User: A tryptophan sits on a helix beside a run of acidic residues in this bacterial DUF86 domain-containing protein. What does that site want from an antibody Fv?

Target: MYYDKELARNSLQQIENAILKIEERASSFHSADDFLKTPFGMAMLDAICMQFIAIGESLKGLDKMTNNKLLPTHPEIPWKRIKGLRDIVAHHYFEIDIDVIWWILSHELQPLKKAITSMLSDLSE

Starting binder: VH: QVQLVQSGAEVKKPGSSVKVSCKASGGTFSTGRMHWVRQAPGQGLEWIGRIRTFDDEANYNQKFKGRATITADKSTSTAYMELSSLRSEDTAVYYCARAGPDKDTVIDYWGQGTLVTVSS VL: QIQLTQSPSSLSASVGDRVTITCSASSSVLLLYWYQQKPGKAPKAWIYYASTLASGVPSRFSGSGSGTDYTLTISSLQPEDFATYYCQQNGSGVYTFGGGTKVEIK

Computed backbone of the complex, before any changes:
Amino acid sequence: MYYDKELARNSLQQIENAILKIEERASSFHSADDFLKTPFGMAMLDAICMQFIAIGESLKGLDKMTNNKLLPTHPEIPWKRIKGLRDIVAHHYFEIDIDVIWWILSHELQPLKKAITSMLSDLSE
Amino acid sequence: QVQLVQSGAEVKKPGSSVKVSCKASGGTFSTGRMHWVRQAPGQGLEWIGRIRTFDDEANYNQKFKGRATITADKSTSTAYMELSSLRSEDTAVYYCARAGPDKDTVIDYWGQGTLVTVSS
Amino acid sequence: QIQLTQSPSSLSASVGDRVTITCSASSSVLLLYWYQQKPGKAPKAWIYYASTLASGVPSRFSGSGSGTDYTLTISSLQPEDFATYYCQQNGSGVYTFGGGTKVEIK
Repeated sequence: MYYDKELARNSLQQIENAILKIEERASSFHSADDFLKTPFGMAMLDAICMQFIAIGESLKGLDKMTNNKLLPTHPEIPWKRIKGLRDIVAHHYFEIDIDVIWWILSHELQPLKKAITSMLSDLSE
Repeated sequence: QVQLVQSGAEVKKPGSSVKVSCKASGGTFSTGRMHWVRQAPGQGLEWIGRIRTFDDEANYNQKFKGRATITADKSTSTAYMELSSLRSEDTAVYYCARAGPDKDTVIDYWGQGTLVTVSS
Repeated sequence: QIQLTQSPSSLSASVGDRVTITCSASSSVLLLYWYQQKPGKAPKAWIYYASTLASGVPSRFSGSGSGTDYTLTISSLQPEDFATYYCQQNGSGVYTFGGGTKVEIK
């Protein structure tokens, strides 16, 4: 029933840091097409996708170390979709539709950030 | 409001080609995606492919790769789908379709359909 | 390419019945959609992102699922719900439709 809170908190911190990197790397792009217009944009897309892989791996690890007790405290987050993004990016990168990545950036990144920050606050005490 | 108006019905012989047009109005054509979907009589929906009008990058259902060509003309806001080496199995209603505003991954707007009949 | 298998291919039910349609993907998908199509008409987007109803869709419709298994449910079938329903996915840059489920009213 209980889990190692320090290990979970460290994993959550890594996820928060990855989200901050995604935000920074995406900050000057205003559409999916903007990433495709320059080699710099395409490099930032690659860098963003790497962070999504890291987030998905860390979320899978959190489920295992918390015996599936932590992430469900935030049911507003589509955890299966976010973890599933890691699998698609890692194994099907050349097939992935940038419109799907842009949709996730636009609609799911900020709610995820808020949930992670809330969990970090809760585990600090 | 996005509106899609397609070219008229066509009757074709086996082995020939057909090119269906789809004129868009009421939205931004140059930043969108135009999809082509067909439906044979009494059958389900079948995605043919789509074009990204920004850079003319087209992606196709593997089934149609080599026979289908999707193009766009930004100056007339018109997309085209050409299907070559026609067979009787290609008899279908061909639809163009695209996403509405703010829902880039959802196909919300459909043309009226173009019946293509392939008969000897 | 991801294949979507819908079940059943057709069904017949009475007004007021609960109807459930399933869509199984050959591998995990991120975004799944449902379309309604009536004879002689173009399809209409019905449910977005597995569970979000399109504008004007009655609340008796619902969608659920994730990964490979998705459902569309009509809690109390009405005469105007007679149609064919298609699932569709686009997570791998290639769009695919399920084979469709024809719903007939007894």

Advisor: The structures and outcomes here are all computed, not measured. Binder residues carry HC or LC for heavy or light chain, numbered sequentially along each; unlabelled residues are the target's.

Initially, the tryptophan, W103, meets LC L31 and LC Y49, while HC R33 forms salt bridges with D33 and D99. Each step alters the template, meaning the best design so far.

User: Is LC L30D an upgrade?

Advisor: No, a large predicted downgrade. The CDR-L1 leucine lies against R81, G84, L85, I88 and V100, and with aspartate no reliable pose emerges. This mostly nonpolar patch probably resists burying a charge.

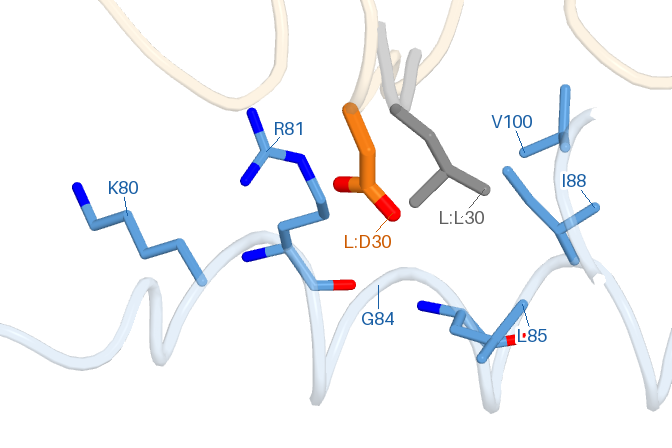
LC L30D overlaid on the earlier pose, old side chain gray and new orange, with target residues including R81, L85, I88 and V100 in blue. Each close-up shows one of several predicted models, with close polar atoms joined by dashes; the discussion ignores those that don't recur across predictions.

User: I'm thinking about HC D104H with LC G93V. Worth it?

Advisor: Probably, yes. A gain in binding is predicted, and both join the template. In CDR-H3, the aspartate only grazes W102, whereas histidine rests on D99. The CDR-L3 valine keeps the backbone hydrogen bond to E95 and adds packing on E95 and D97. HC R50 also gains salt bridges to D97 and D99. Less charge repulsion and fuller packing may both help, but neither change is isolated.

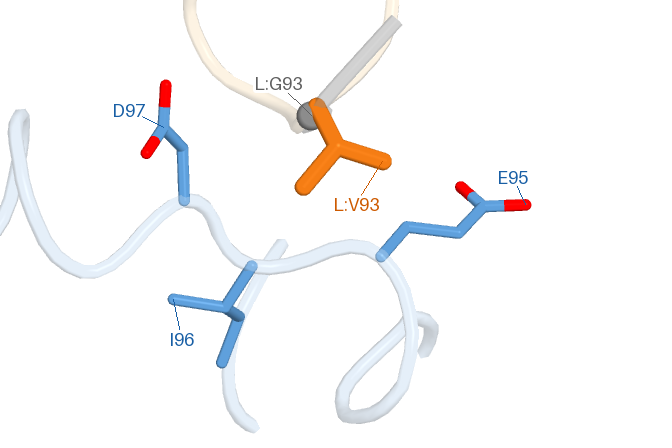
LC G93V beside E95, I96 and D97.

User: Is the HC K103D variant a stronger binder?

Advisor: Yes, stronger in the predictions, so it carries forward. The CDR-H3 lysine has no steady contact; aspartate brushes W103, and HC T105 now leans on that tryptophan too. The benefit may come from the loop settling differently.

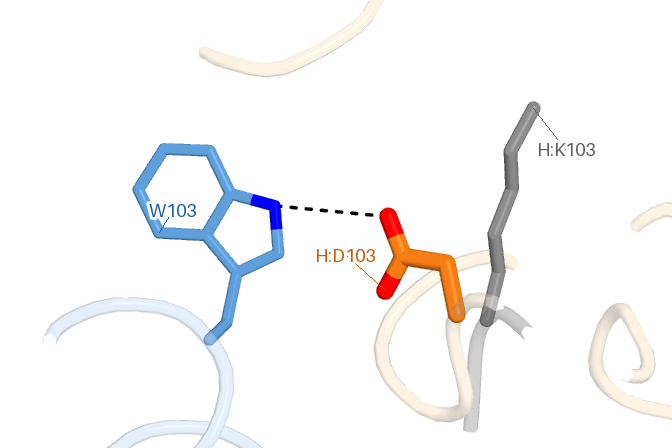
HC K103D beside W103.

User: Is HC H104P with LC N90S an upgrade?

Advisor: No, more of a predicted sidegrade, so the template stays. Proline still rests on D99, and the CDR-L3 serine skims V100 as asparagine does. New hydrogen bonds from LC G91 and LC Y95 to D97 may offset HC T105 losing W103.

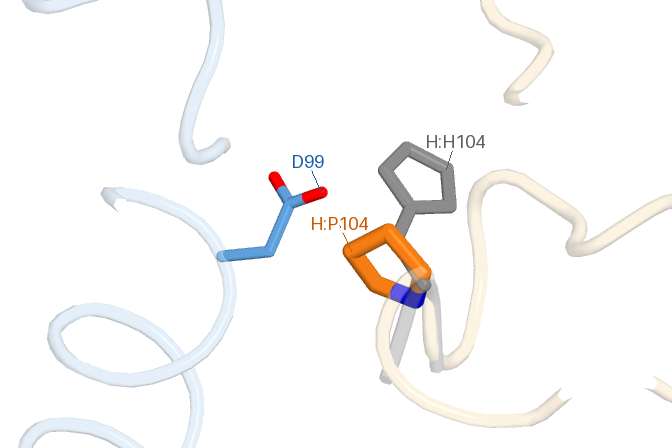
HC H104P beside D99.

User: Is HC T53V worth making?

Advisor: Not for binding; no real shift is expected. Neither residue at this CDR-H2 position steadily touches the target. Elsewhere, HC H104 gains a hydrogen bond to D99 while LC L30 loses V100.

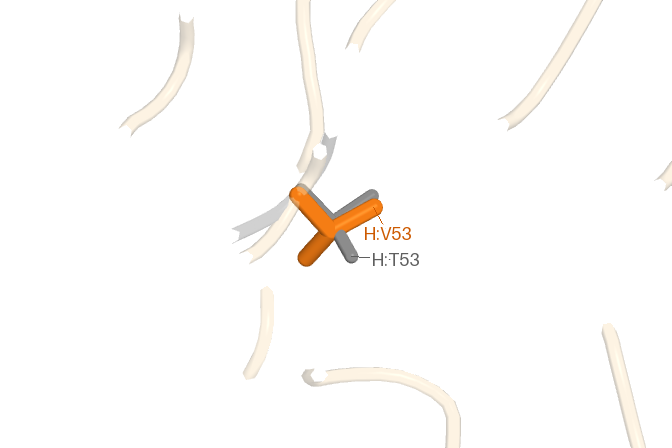
HC T53V, with no target residue near enough to draw.

User: Does HC R33L with LC V93Y make a stronger binder?

Advisor: No, it is predicted to be much weaker. The template's salt bridges from HC R33 and snug contact between LC V93 and E95 give way to a complex with no dependable pose. Lost charge, added bulk or both could be responsible.

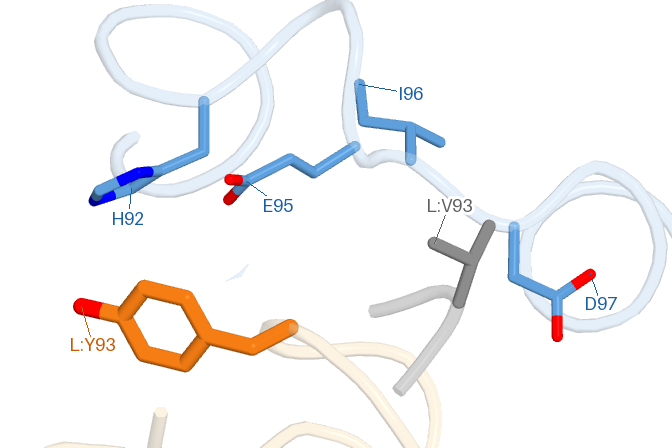
LC V93Y overlaid on the earlier pose, near H92, E95, I96 and D97.

User: Is HC R33E alone an upgrade?

Advisor: No, a severe downgrade as modelled, and the binder cannot be placed with confidence. Glutamate puts a negative charge where the CDR-H1 arginine pairs with D33 and D99, plausibly turning attraction into repulsion.

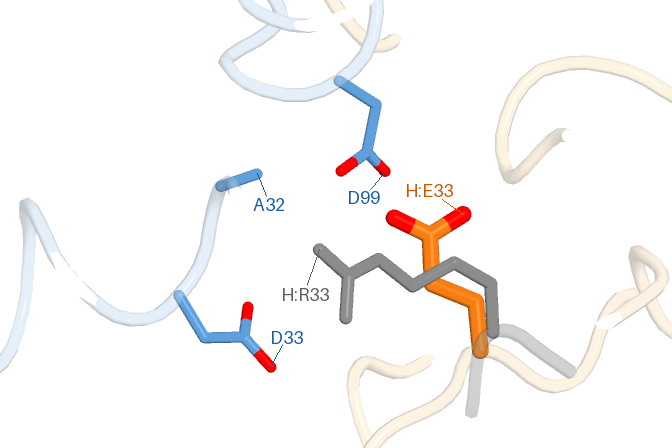
HC R33E overlaid on the earlier pose, near A32, D33 and D99.

User: What about HC T31V? Worth it?

Advisor: Not for binding, which is expected to stay level. This CDR-H1 threonine only just reaches D33, and valine makes no steady contact, so little seems at stake.

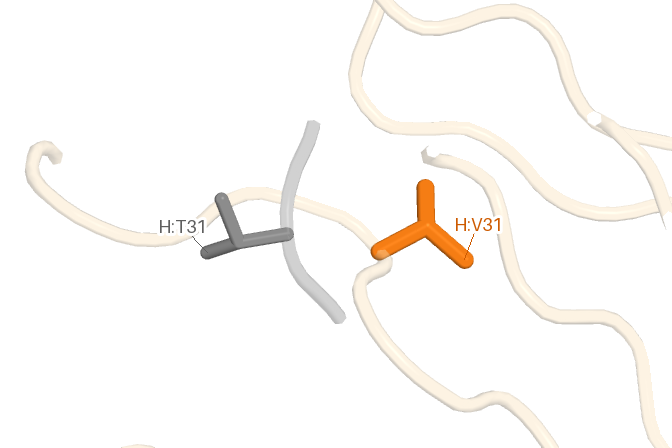
HC T31V, with the old binder overlaid on the new pose and no target residue near enough to draw.

User: Is the HC F54V variant stronger?

Advisor: No, it is predicted to bind about as well. The CDR-H2 ring covers D33 and K37; valine keeps only D33, while HC H104 gains a hydrogen bond to D99. The ring appears dispensable, though the template retains it.

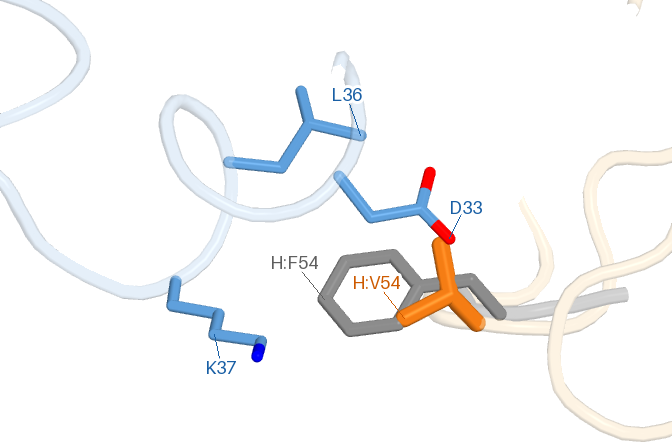
HC F54V beside D33, L36 and K37.

User: Is HC R50T with HC D55T an upgrade?

Advisor: No, a predicted downgrade. In CDR-H2, HC T50 loses the arginine's salt bridges to D97 and D99, while HC position 55 grazes L36 either way. Neighbours rearrange: HC R33 trades D33 for D97, HC F54 leaves D33, and HC G32 and HC R52 pick it up. The missing arginine is the likelier cause, although the pairing leaves that unproven.

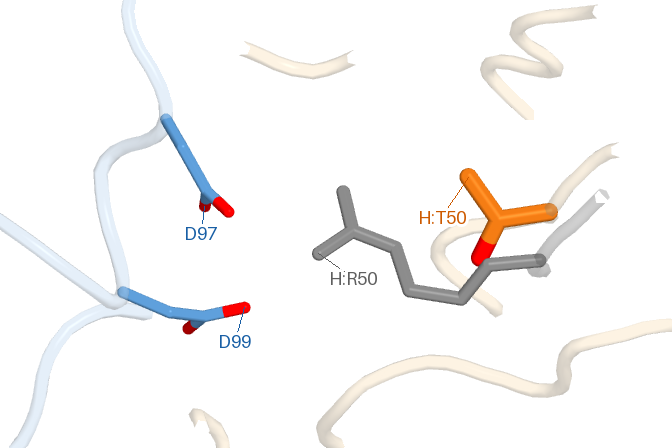
HC R50T beside D97 and D99.

User: I'm considering HC H104K with LC S92G. Worth it?

Advisor: Not for binding; the prediction is about even. Lysine sits on D99 as histidine does, without forming a salt bridge. In CDR-L3, serine's packing on E95 becomes glycine's faint contact with E95, I96 and D97.

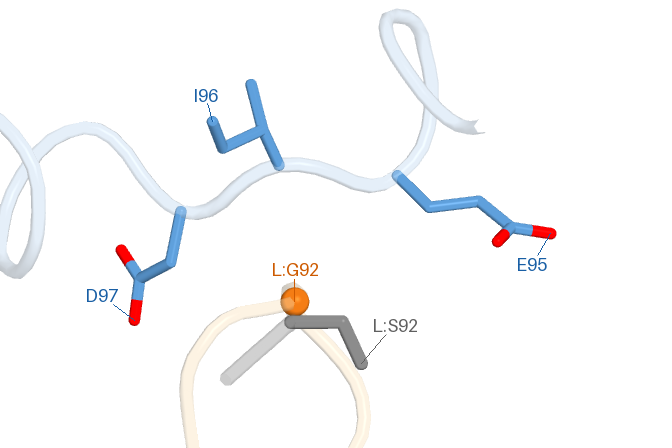
LC S92G beside E95, I96 and D97.

User: Is the variant with HC R52E and HC D103M stronger?

Advisor: No, its computed binding is far weaker, with no trustworthy pose. In the template, HC R52 merely skims D33, L36 and I98, and HC D103 skims W103, so these contacts don't explain the drop. Another negative charge near an acidic surface may contribute.

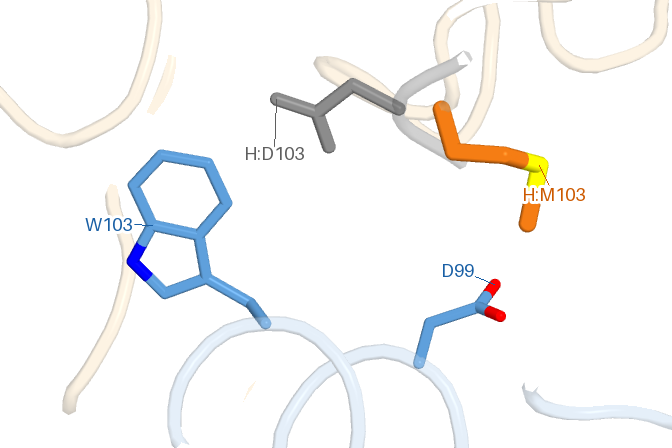
HC D103M overlaid on the earlier pose, near D99 and W103.

User: Is LC S92L an upgrade?

Advisor: Yes, a predicted upgrade, and it enters the template. Serine packs only against E95, while leucine also reaches I88 and H92, and LC G91 gains a backbone hydrogen bond to D97. The longer nonpolar side chain probably fills space that serine and glycine leave open.

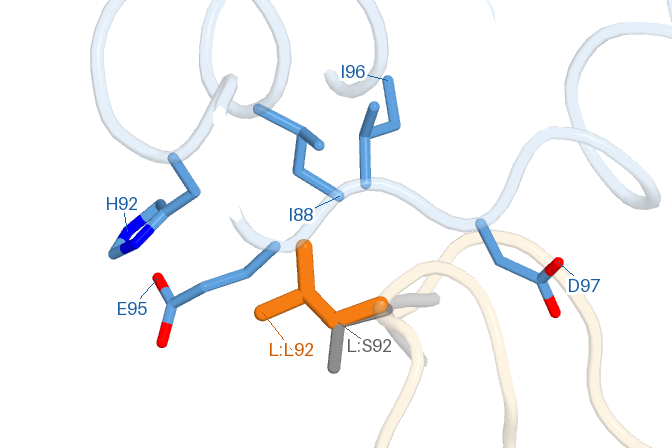
LC S92L beside I88, H92 and E95.

User: Would LC V93W be worth it?

Advisor: Probably not; binding is predicted to fall. Tryptophan lies against E95 and I96 instead of E95 and D97, and the loop's backbone hydrogen bonds to E95 and D97 disappear. The bulky ring may push CDR-L3 out of register.

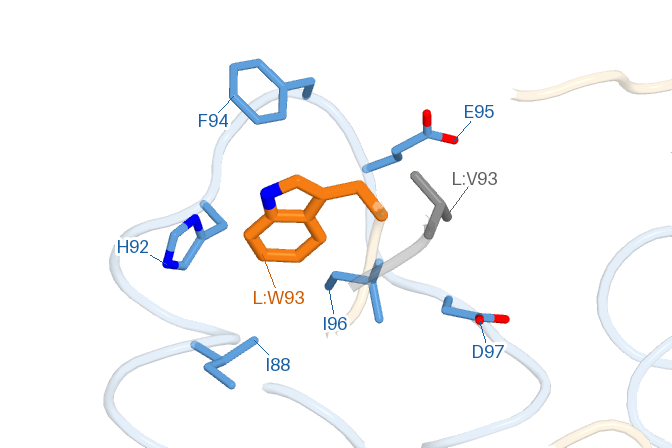
LC V93W beside F94, E95, I96 and D97.

User: Is the LC V93K variant stronger?

Advisor: No, modelled binding is about the same, so valine stays. Lysine also shifts its packing from D97 to I96, but keeps the backbone bond to E95 and adds a hydrogen bond to the F94 backbone. A flexible chain seems to fit where a large ring struggles.

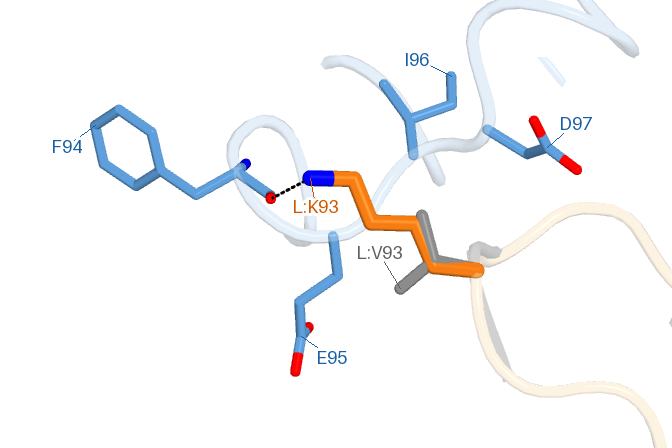
LC V93K beside F94, E95, I96 and D97.

User: Is HC E57K an upgrade?

Advisor: No, a sidegrade by prediction. Neither side chain at this CDR-H2 position holds a target contact, suggesting that positive charge needs a partner within reach to help.

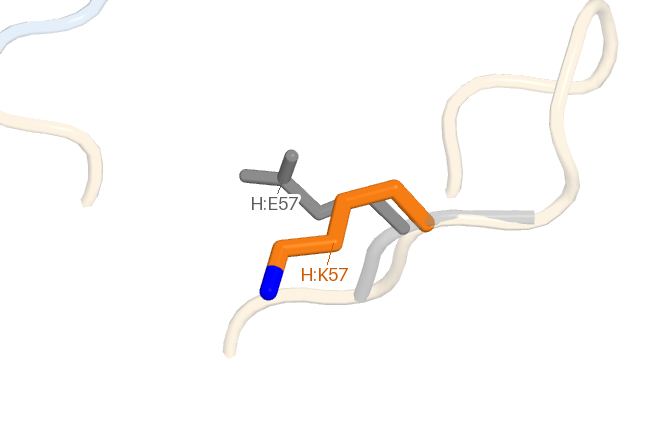
HC E57K, with no target residue near enough to draw.

User: Which design comes out best?

Advisor: The one carrying HC K103D, HC D104H, LC S92L and LC G93V. It has a confidently modelled interface and is predicted to bind far better than the start.

Its sequence: VH: QVQLVQSGAEVKKPGSSVKVSCKASGGTFSTGRMHWVRQAPGQGLEWIGRIRTFDDEANYNQKFKGRATITADKSTSTAYMELSSLRSEDTAVYYCARAGPDDHTVIDYWGQGTLVTVSS VL: QIQLTQSPSSLSASVGDRVTITCSASSSVLLLYWYQQKPGKAPKAWIYYASTLASGVPSRFSGSGSGTDYTLTISSLQPEDFATYYCQQNGLVVYTFGGGTKVEIK

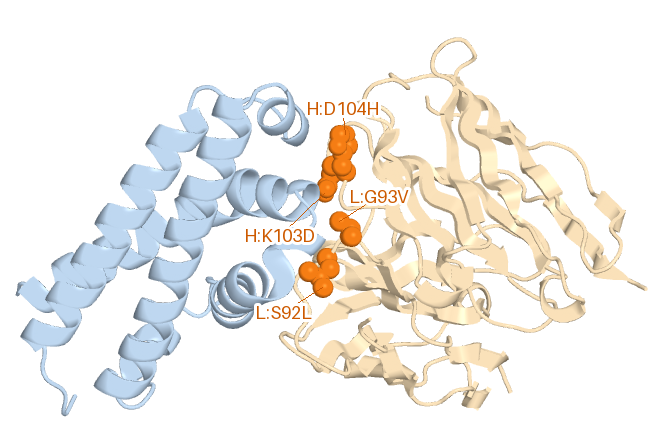
The whole final complex, target pale blue and binder pale orange, with side chains that differ from the start as orange spheres.

User: So what does this target want?

Advisor: The predictions favor arginines facing its aspartates: HC R33 against D33 and D99, and probably HC R50 against D97 and D99. They favor nonpolar side chains at LC L30, on the patch around L85, and at LC L92, reaching I88 and H92. LC position 93 suits valine or lysine, which preserve CDR-L3's backbone pairing with E95 and D97.

In the best model, LC L31 and HC T105 pack against W103, LC Y49 and HC D103 hydrogen-bond to it, and HC H104 rests on D99. HC positions 31, 53, 54 and 57 look tolerant of the changes tried. The predictions argue against acids at LC 30 or HC 33, removing the salt-bridging arginines, and large aromatic rings at LC 93.